# Side-chain swaps in a minibinder for MraZ

The target is the transcriptional regulator MraZ, from Bacteria candidate phyla.

Target sequence: MEKNGLNWSFMETKMRFIGFKFVNIEENGRISIPSTYRSITNAKIFFIVPGSNKTLHIYPEESFLKLEEKISKLESEEDRKIITDYIYSNAVSIKRDSMWRISIPQHLIDYASLKETVKIVGGNDKLDIWDPKNHENYNKSLLTEGSITFKKIGI

Starting binder: MEMKDLTPKQQKLVRAIRKQAKEYAKEGKLSENEAVNALLDEVQDELFLGVLSSIDPNEVTRLVKRELKKAYREEQQ

The two are predicted to dock like this:
Amino acid sequence: MEKNGLNWSFMETKMRFIGFKFVNIEENGRISIPSTYRSITNAKIFFIVPGSNKTLHIYPEESFLKLEEKISKLESEEDRKIITDYIYSNAVSIKRDSMWRISIPQHLIDYASLKETVKIVGGNDKLDIWDPKNHENYNKSLLTEGSITFKKIGI
Amino acid sequence: MEMKDLTPKQQKLVRAIRKQAKEYAKEGKLSENEAVNALLDEVQDELFLGVLSSIDPNEVTRLVKRELKKAYREEQQ
């Protein structure tokens, strides 16, 4: 039997959640993760973290584990404590069902001012849930106030 | 917000799913909320295709839910 001469390679799997979708929110807080995002992750467990601008960050479990690794590697002990205290006291763990639905707890719906429709926005390795008008206002501020920053990379 | 405030394409879509809401009510297998949520899930991509308008998507969804509930209830009498 010949030895396998293939090199071992570890390919970094990069999740790329991009674009946006509008999604109905049911009376019990249940939303369906858009089908375009389902092929990007196999996760059954998701972590919802309330963020700035009244957003909710939805991390697939694998992305949340990588976020925890990043936090542990921060050089500033003060920054590590602030971020750790915020995330672990405010995040919730949620299982999706077989139809790719997740139930957002009411206190997070209230936090993000979610009503009848949410805007789910790609955030590279996570999804962000916004009130549609709040996201529109945020985008407008990016277009008006972000031009200097965009020029740093040629856009 | 009223049906006339929707685009012609959106109005046509809403009229079509109103008919489907009536069929769900005739069948009696889905509750009103189940039927409305199923129909919205089915059409939300098309409903918001190319949304660049100033109209809040919440207002559109609220209108559509109202129209679907009305159609479902009319069939039940």

All structures and outcomes here are computed predictions about the interface, not measurements.

## Helix 2 and its surroundings

What does Asp41His/Phe48Leu do in the binder's helix 2 and the following loop?

Prediction: Predicted binding is weaker than for the starting design. His41 removes a negative charge near target Glu26 but finds no steady partner. The binder shifts, and Leu48 meets target Phe20 instead of Phe22.

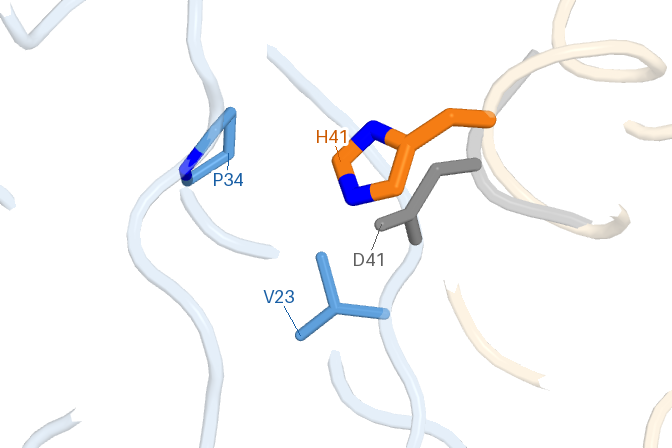
Asp41His near target Val23 and Pro34, with the old binder overlaid on the new pose: old side chain gray, new orange, target residues blue. Dashes in these pictures mark polar contacts in a single prediction; only those that persist from model to model count as bonds in the text.

How does Asn37Glu/Phe48Leu fare in the same region?

Prediction: Predicted affinity is lower, so the starting design remains the current lead. Binder Asn37 hydrogen-bonds to target Asn24 and Glu27, whereas Glu37 holds no contact in the shifted pose. Target Glu26 and Glu27 may repel the new acid.

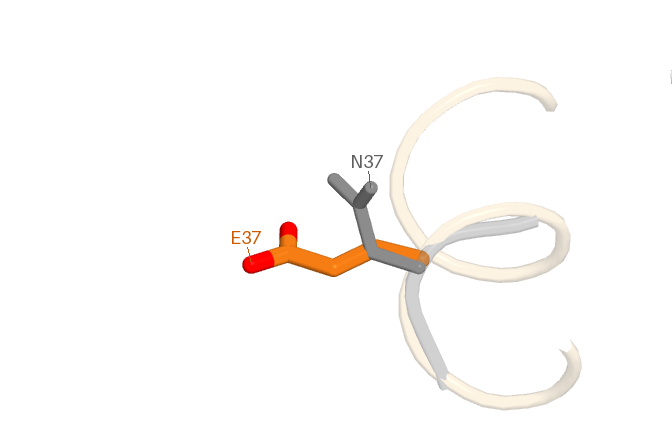
Asn37Glu, with the old binder overlaid on the new pose.

What about Gln20Arg/Leu49Asn, in helix 1 and the loop?

Prediction: Predicted binding is stronger, and this variant becomes the current lead. Neither position steadily touches the target before or after, but the binder repositions. Its Glu34 reaches target Met99, its Asn37 bonds to the backbone of target Asn24, and its Asp41 moves away from target Glu26, suggesting an indirect benefit.

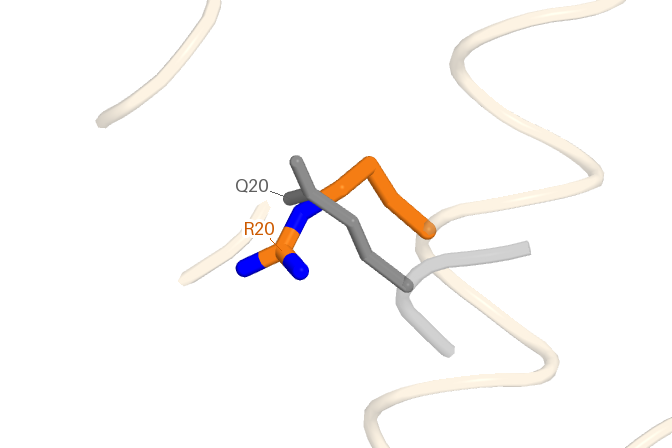
Gln20Arg, with the old binder overlaid on the new pose.

How does helix 2 respond to Glu34Ala/Leu47Trp?

Prediction: The variant is far inferior by the score. Little Ala34 loses the contact with target Met99, while Trp47 lies against target Phe22 just as leucine does. Binder Asn58 and Thr61 also lose packing against target Glu116.

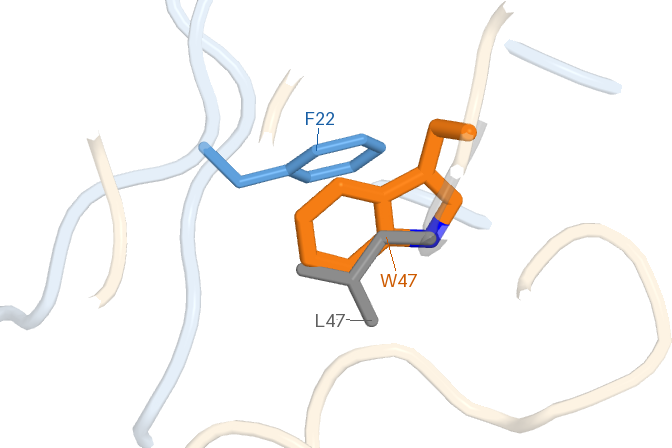
Leu47Trp beside target Phe22.

## Helices 2 and 3 along the target's strands

What follows from Leu40Gln/Thr61Lys, one swap in each helix?

Prediction: Predicted binding is much weaker, with no reliable pose. In the current lead, both positions rest against target Asn24, and Thr61 hydrogen-bonds to target Thr117. A polar glutamine or a long, charged lysine may fit this patch poorly.

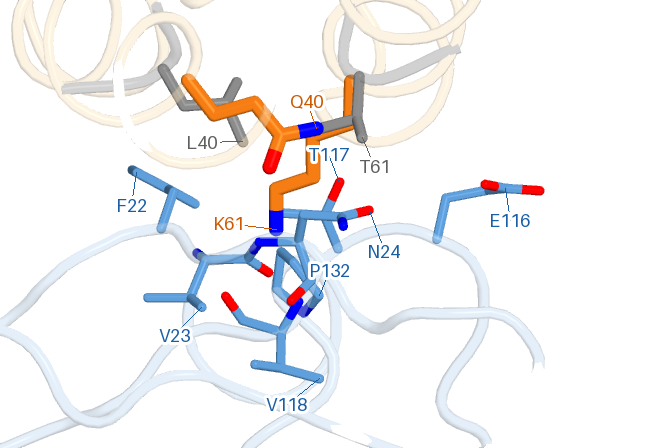
Leu40Gln/Thr61Lys overlaid on the earlier pose, near target Phe22, Val23, Asn24, Glu116 and Thr117.

Does Val36Ile/Phe48Leu make a difference?

Prediction: Predicted affinity is lower. Ile36 keeps valine's contact with target Asn24, and Leu48 touches target Phe22 as well as Phe20. The cost may lie in helix 3, where binder Pro57 leaves target Phe22 and binder Lys65 loses its bond to the backbone of target Ile25.

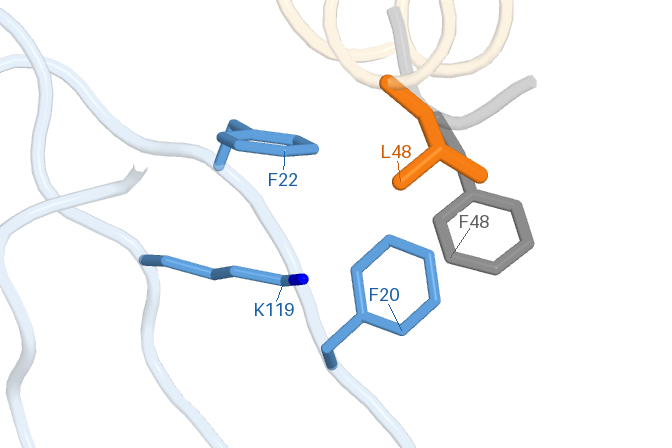
Phe48Leu with target Phe20, Phe22 and Lys119.

And Phe48Leu/Thr61Phe, in the loop and helix 3?

Prediction: Predicted affinity is far lower, and the binder cannot be placed with confidence. Phenylalanine lacks the hydroxyl that lets threonine bond to target Thr117, and its ring may crowd this polar site.

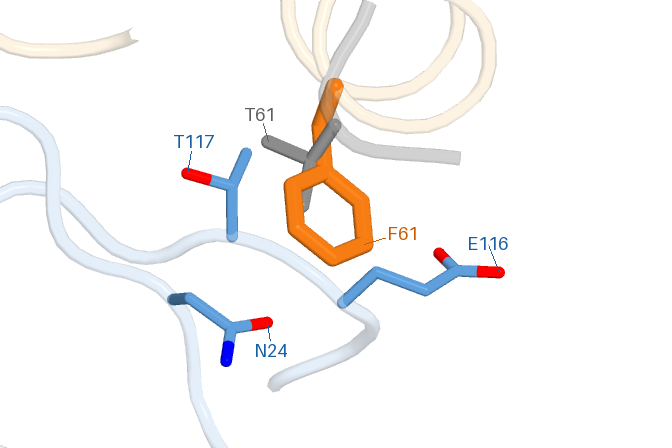
Thr61Phe with target Asn24, Glu116 and Thr117.

What comes of Asn33Arg/Leu47Phe, at opposite ends of helix 2?

Prediction: By the score, this variant is far inferior. Arg33 turns a glancing contact with target Glu26 into a salt bridge, but approaches target Arg30 and Arg101, whose repulsion may outweigh it. Phe47 keeps leucine's contact with target Phe22.

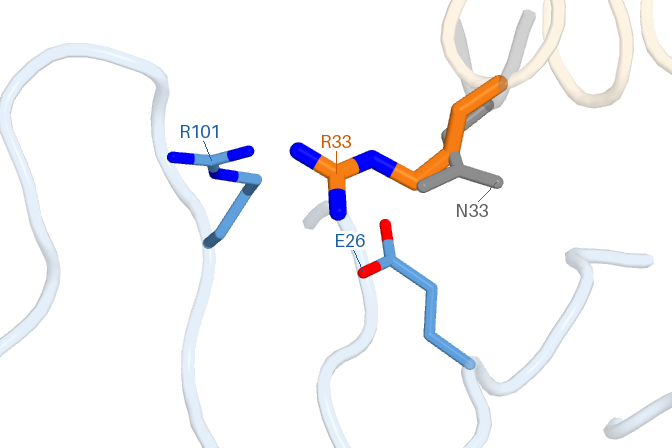
Asn33Arg with target Glu26 and Arg101.

How does Glu34Lys/Asn58Gly compare with the current lead?

Prediction: Its predicted binding is weaker. Lys34 still touches target Met99 but brings positive charge near target Arg101. In helix 3, Gly58 gives up asparagine's hydrogen bonds to the target backbone at Glu116 and Thr117. Either swap could be responsible.

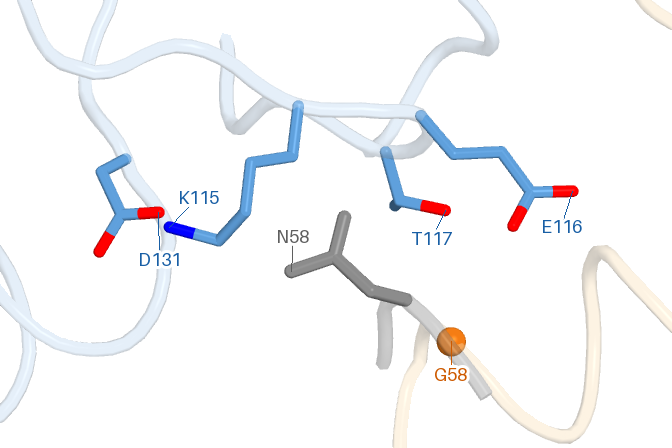
Asn58Gly with target Lys115, Glu116, Thr117 and Asp131.

What does Ala16Phe/Thr61Asn do in helices 1 and 3?

Prediction: Predicted affinity is higher, and both swaps are carried forward. Asn61 keeps threonine's hydrogen bond to target Thr117 and adds bonds to target Asn24 and the Glu116 backbone. An amide both donates and accepts hydrogen bonds, which plausibly suits this site. Binder position 16 has no steady target contact either way.

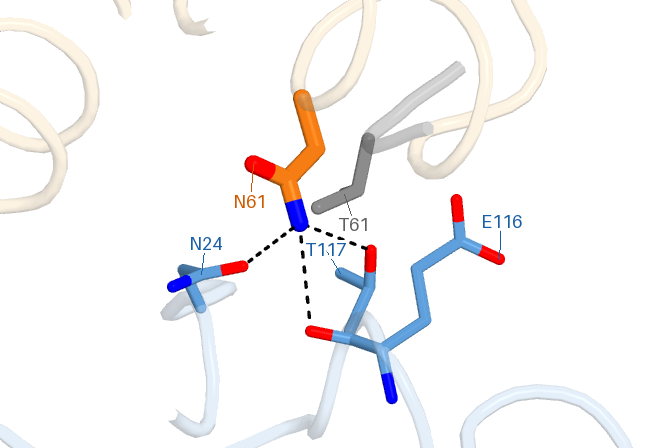
Thr61Asn with target Asn24, Glu116 and Thr117.

What happens with Leu40Phe/Arg62Lys?

Prediction: Predicted binding is much weaker. Phe40 reaches beyond target Val23 to Phe22 and Thr117, but binder Asn37 loses its hold on target Asn24, perhaps displaced by the added bulk. Lys62, although still positive, loses arginine's salt bridge and packing with target Glu116.

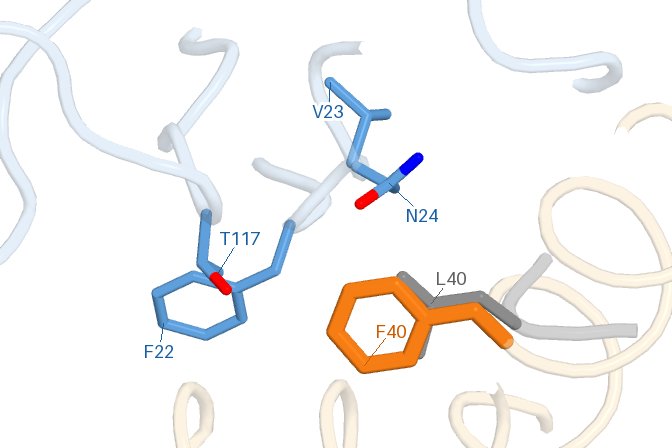
Leu40Phe with target Phe22, Val23, Asn24 and Thr117.

Where does Asp41Thr/Arg62Asn leave the design?

Prediction: It is far inferior by the score and has no dependable pose. The current lead pairs Asp41 with target Lys21 and Arg62 with target Glu116. Neutral replacements cannot form these salt bridges, a likely reason for the drop.

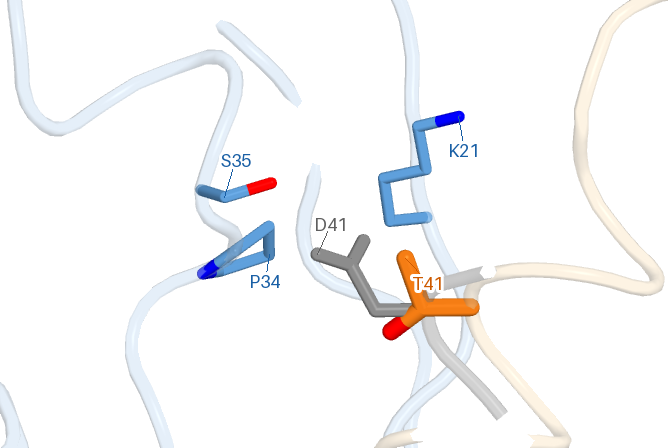
Asp41Thr with target Lys21, Pro34 and Ser35.

## Outlying positions and the polar contacts

What is the effect of Lys12Glu/Leu47Phe, in helices 1 and 2?

Prediction: The variant is superior by the score and becomes the current lead. Neither position has a steady target contact before or after, so the contacts do not explain the gain.

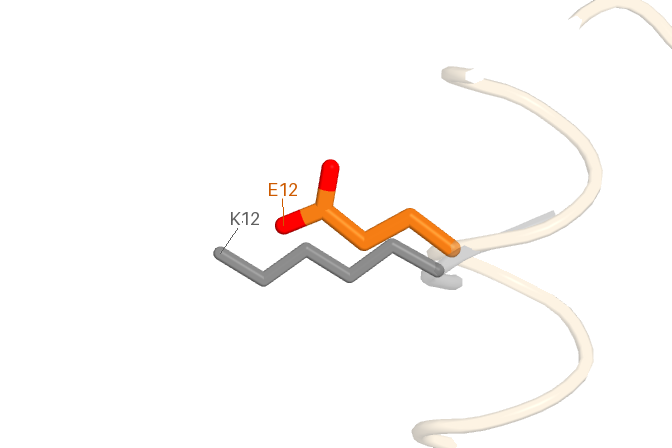
Lys12Glu, with no target residue close enough to draw.

How does Asp41Ser/Gln44Met play out on helix 2?

Prediction: Predicted affinity is much lower. Ser41 only grazes target Lys21, losing aspartate's salt bridge and its hydrogen bonds to target Ser35. Met44 still lies against target Phe22 but lacks the amide with which glutamine bonds to that residue's backbone.

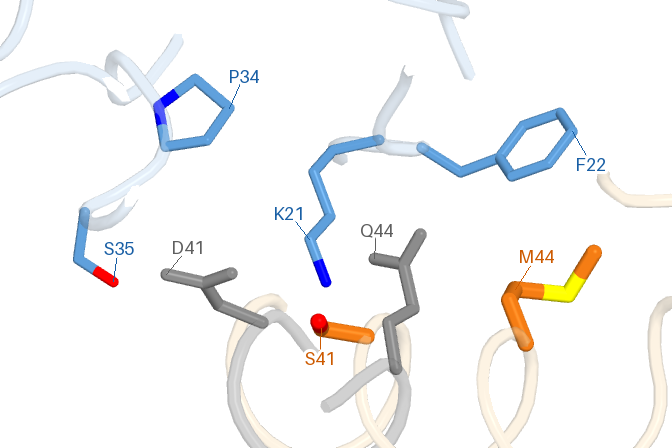
Asp41Ser/Gln44Met with target Lys21, Phe22, Pro34 and Ser35.

What about Asp45Tyr/Lys65Arg, in helices 2 and 3?

Prediction: Predicted binding is far weaker. Tyr45 forfeits a salt bridge to target Lys21 and finds no replacement partner. Arg65 keeps lysine's hydrogen bond to target Asn24 but moves its packing to target Glu116. The lost charge pair is a plausible cause, though not an isolated one.

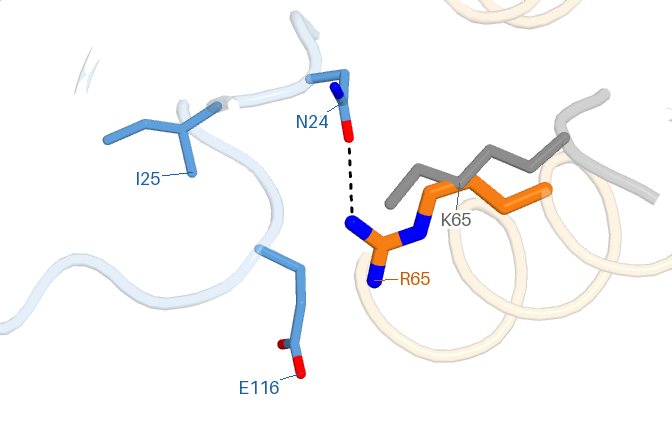
Lys65Arg with target Asn24, Ile25 and Glu116.

What results from Phe16Ala/Gln44Gly?

Prediction: The variant is far inferior by the score, and its placement is uncertain. Glycine removes the side chain that rests on target Lys21 and Phe22 and bonds to the latter's backbone; it may also loosen helix 2. Binder Phe16 has no steady target contact to lose.

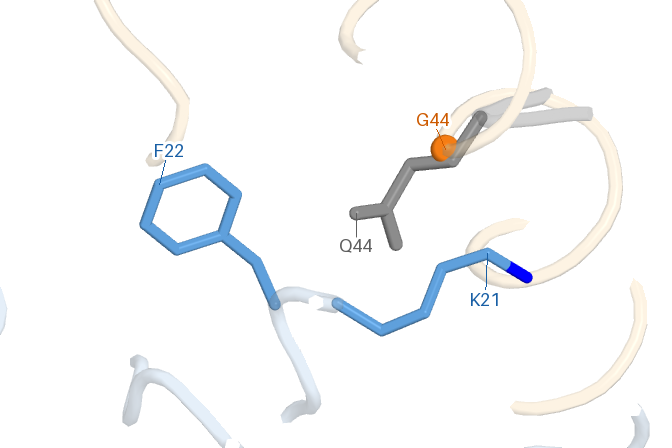
Gln44Gly overlaid on the earlier pose, beside target Lys21 and Phe22.

How does Leu52Pro/Asn61Thr fare in the loop and helix 3?

Prediction: Predicted affinity is far lower. Thr61 retains the hydrogen bond to target Thr117 but loses those to target Asn24 and the Glu116 backbone, consistent with a preference for asparagine. Binder position 52 has no steady contact either way, though proline could distort the loop.

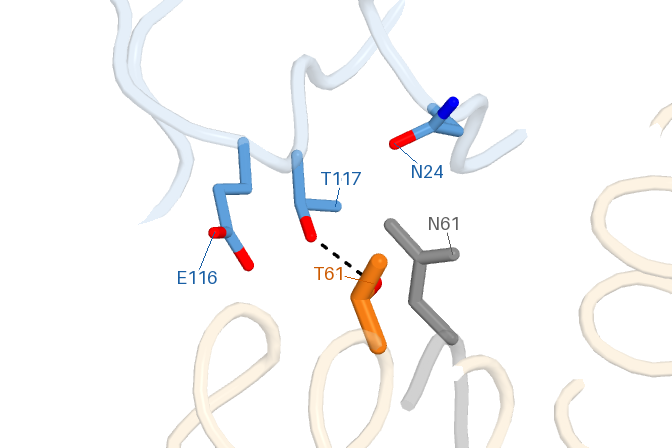
Asn61Thr with target Asn24, Glu116 and Thr117.

What does Gln44Glu/Pro57Leu do in helices 2 and 3?

Prediction: Predicted binding is much weaker, and no trustworthy pose emerges. Both original residues touch target Phe22. Glutamate cannot donate a hydrogen bond to the backbone as glutamine can, and replacing proline may reshape helix 3.

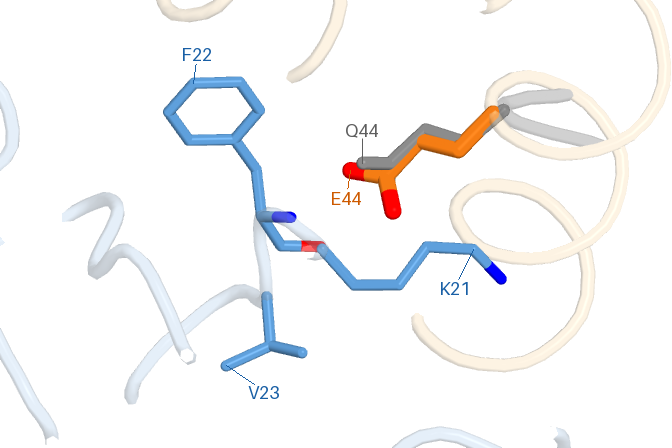
Gln44Glu overlaid on the earlier pose, near target Lys21, Phe22 and Val23.

## The whole interface

The best design carries Lys12Glu/Ala16Phe/Gln20Arg/Leu47Phe/Leu49Asn/Thr61Asn. Its interface is confidently modelled, and its predicted binding is far stronger than the starting design's.

Final binder: MEMKDLTPKQQELVRFIRKRAKEYAKEGKLSENEAVNALLDEVQDEFFNGVLSSIDPNEVNRLVKRELKKAYREEQQ

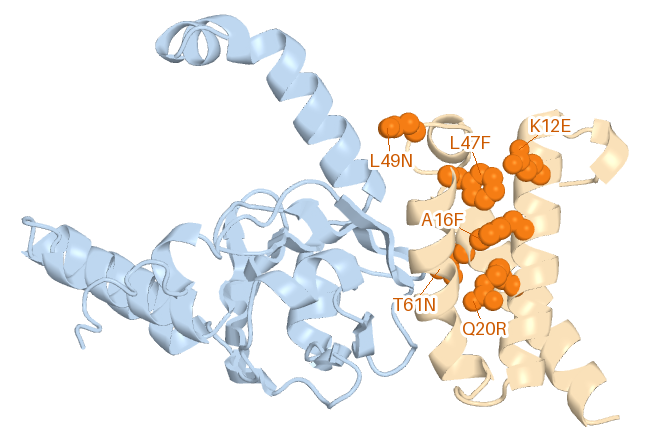
The final complex, with the target pale blue, the binder pale orange and the side chains that differ from the start as orange spheres.

The predictions favor a largely polar binder face along target Lys21 to Asn24 and Glu116 to Thr117. Because swaps come in pairs, preferences at single positions are inferences.

On the binder, amides suit positions 37, 44, 58 and 61, where they hydrogen-bond to the target's backbone and side chains. Aspartates at 41 and 45 complement target Lys21, arginine at 62 pairs with target Glu116, and lysine at 65 bonds to target Asn24. Binder Val36, Leu40 and Pro57 supply modestly sized nonpolar packing, while Glu34 rests on target Met99.

The predictions disfavor removing those salt bridges or amides, placing lysine or phenylalanine at binder position 61, and adding positive charge near target Arg101 or negative charge near target Glu26. Every variant containing Phe48Leu is also inferior by the score. Positions without steady target contacts still deserve attention, since they account for every retained swap except Thr61Asn.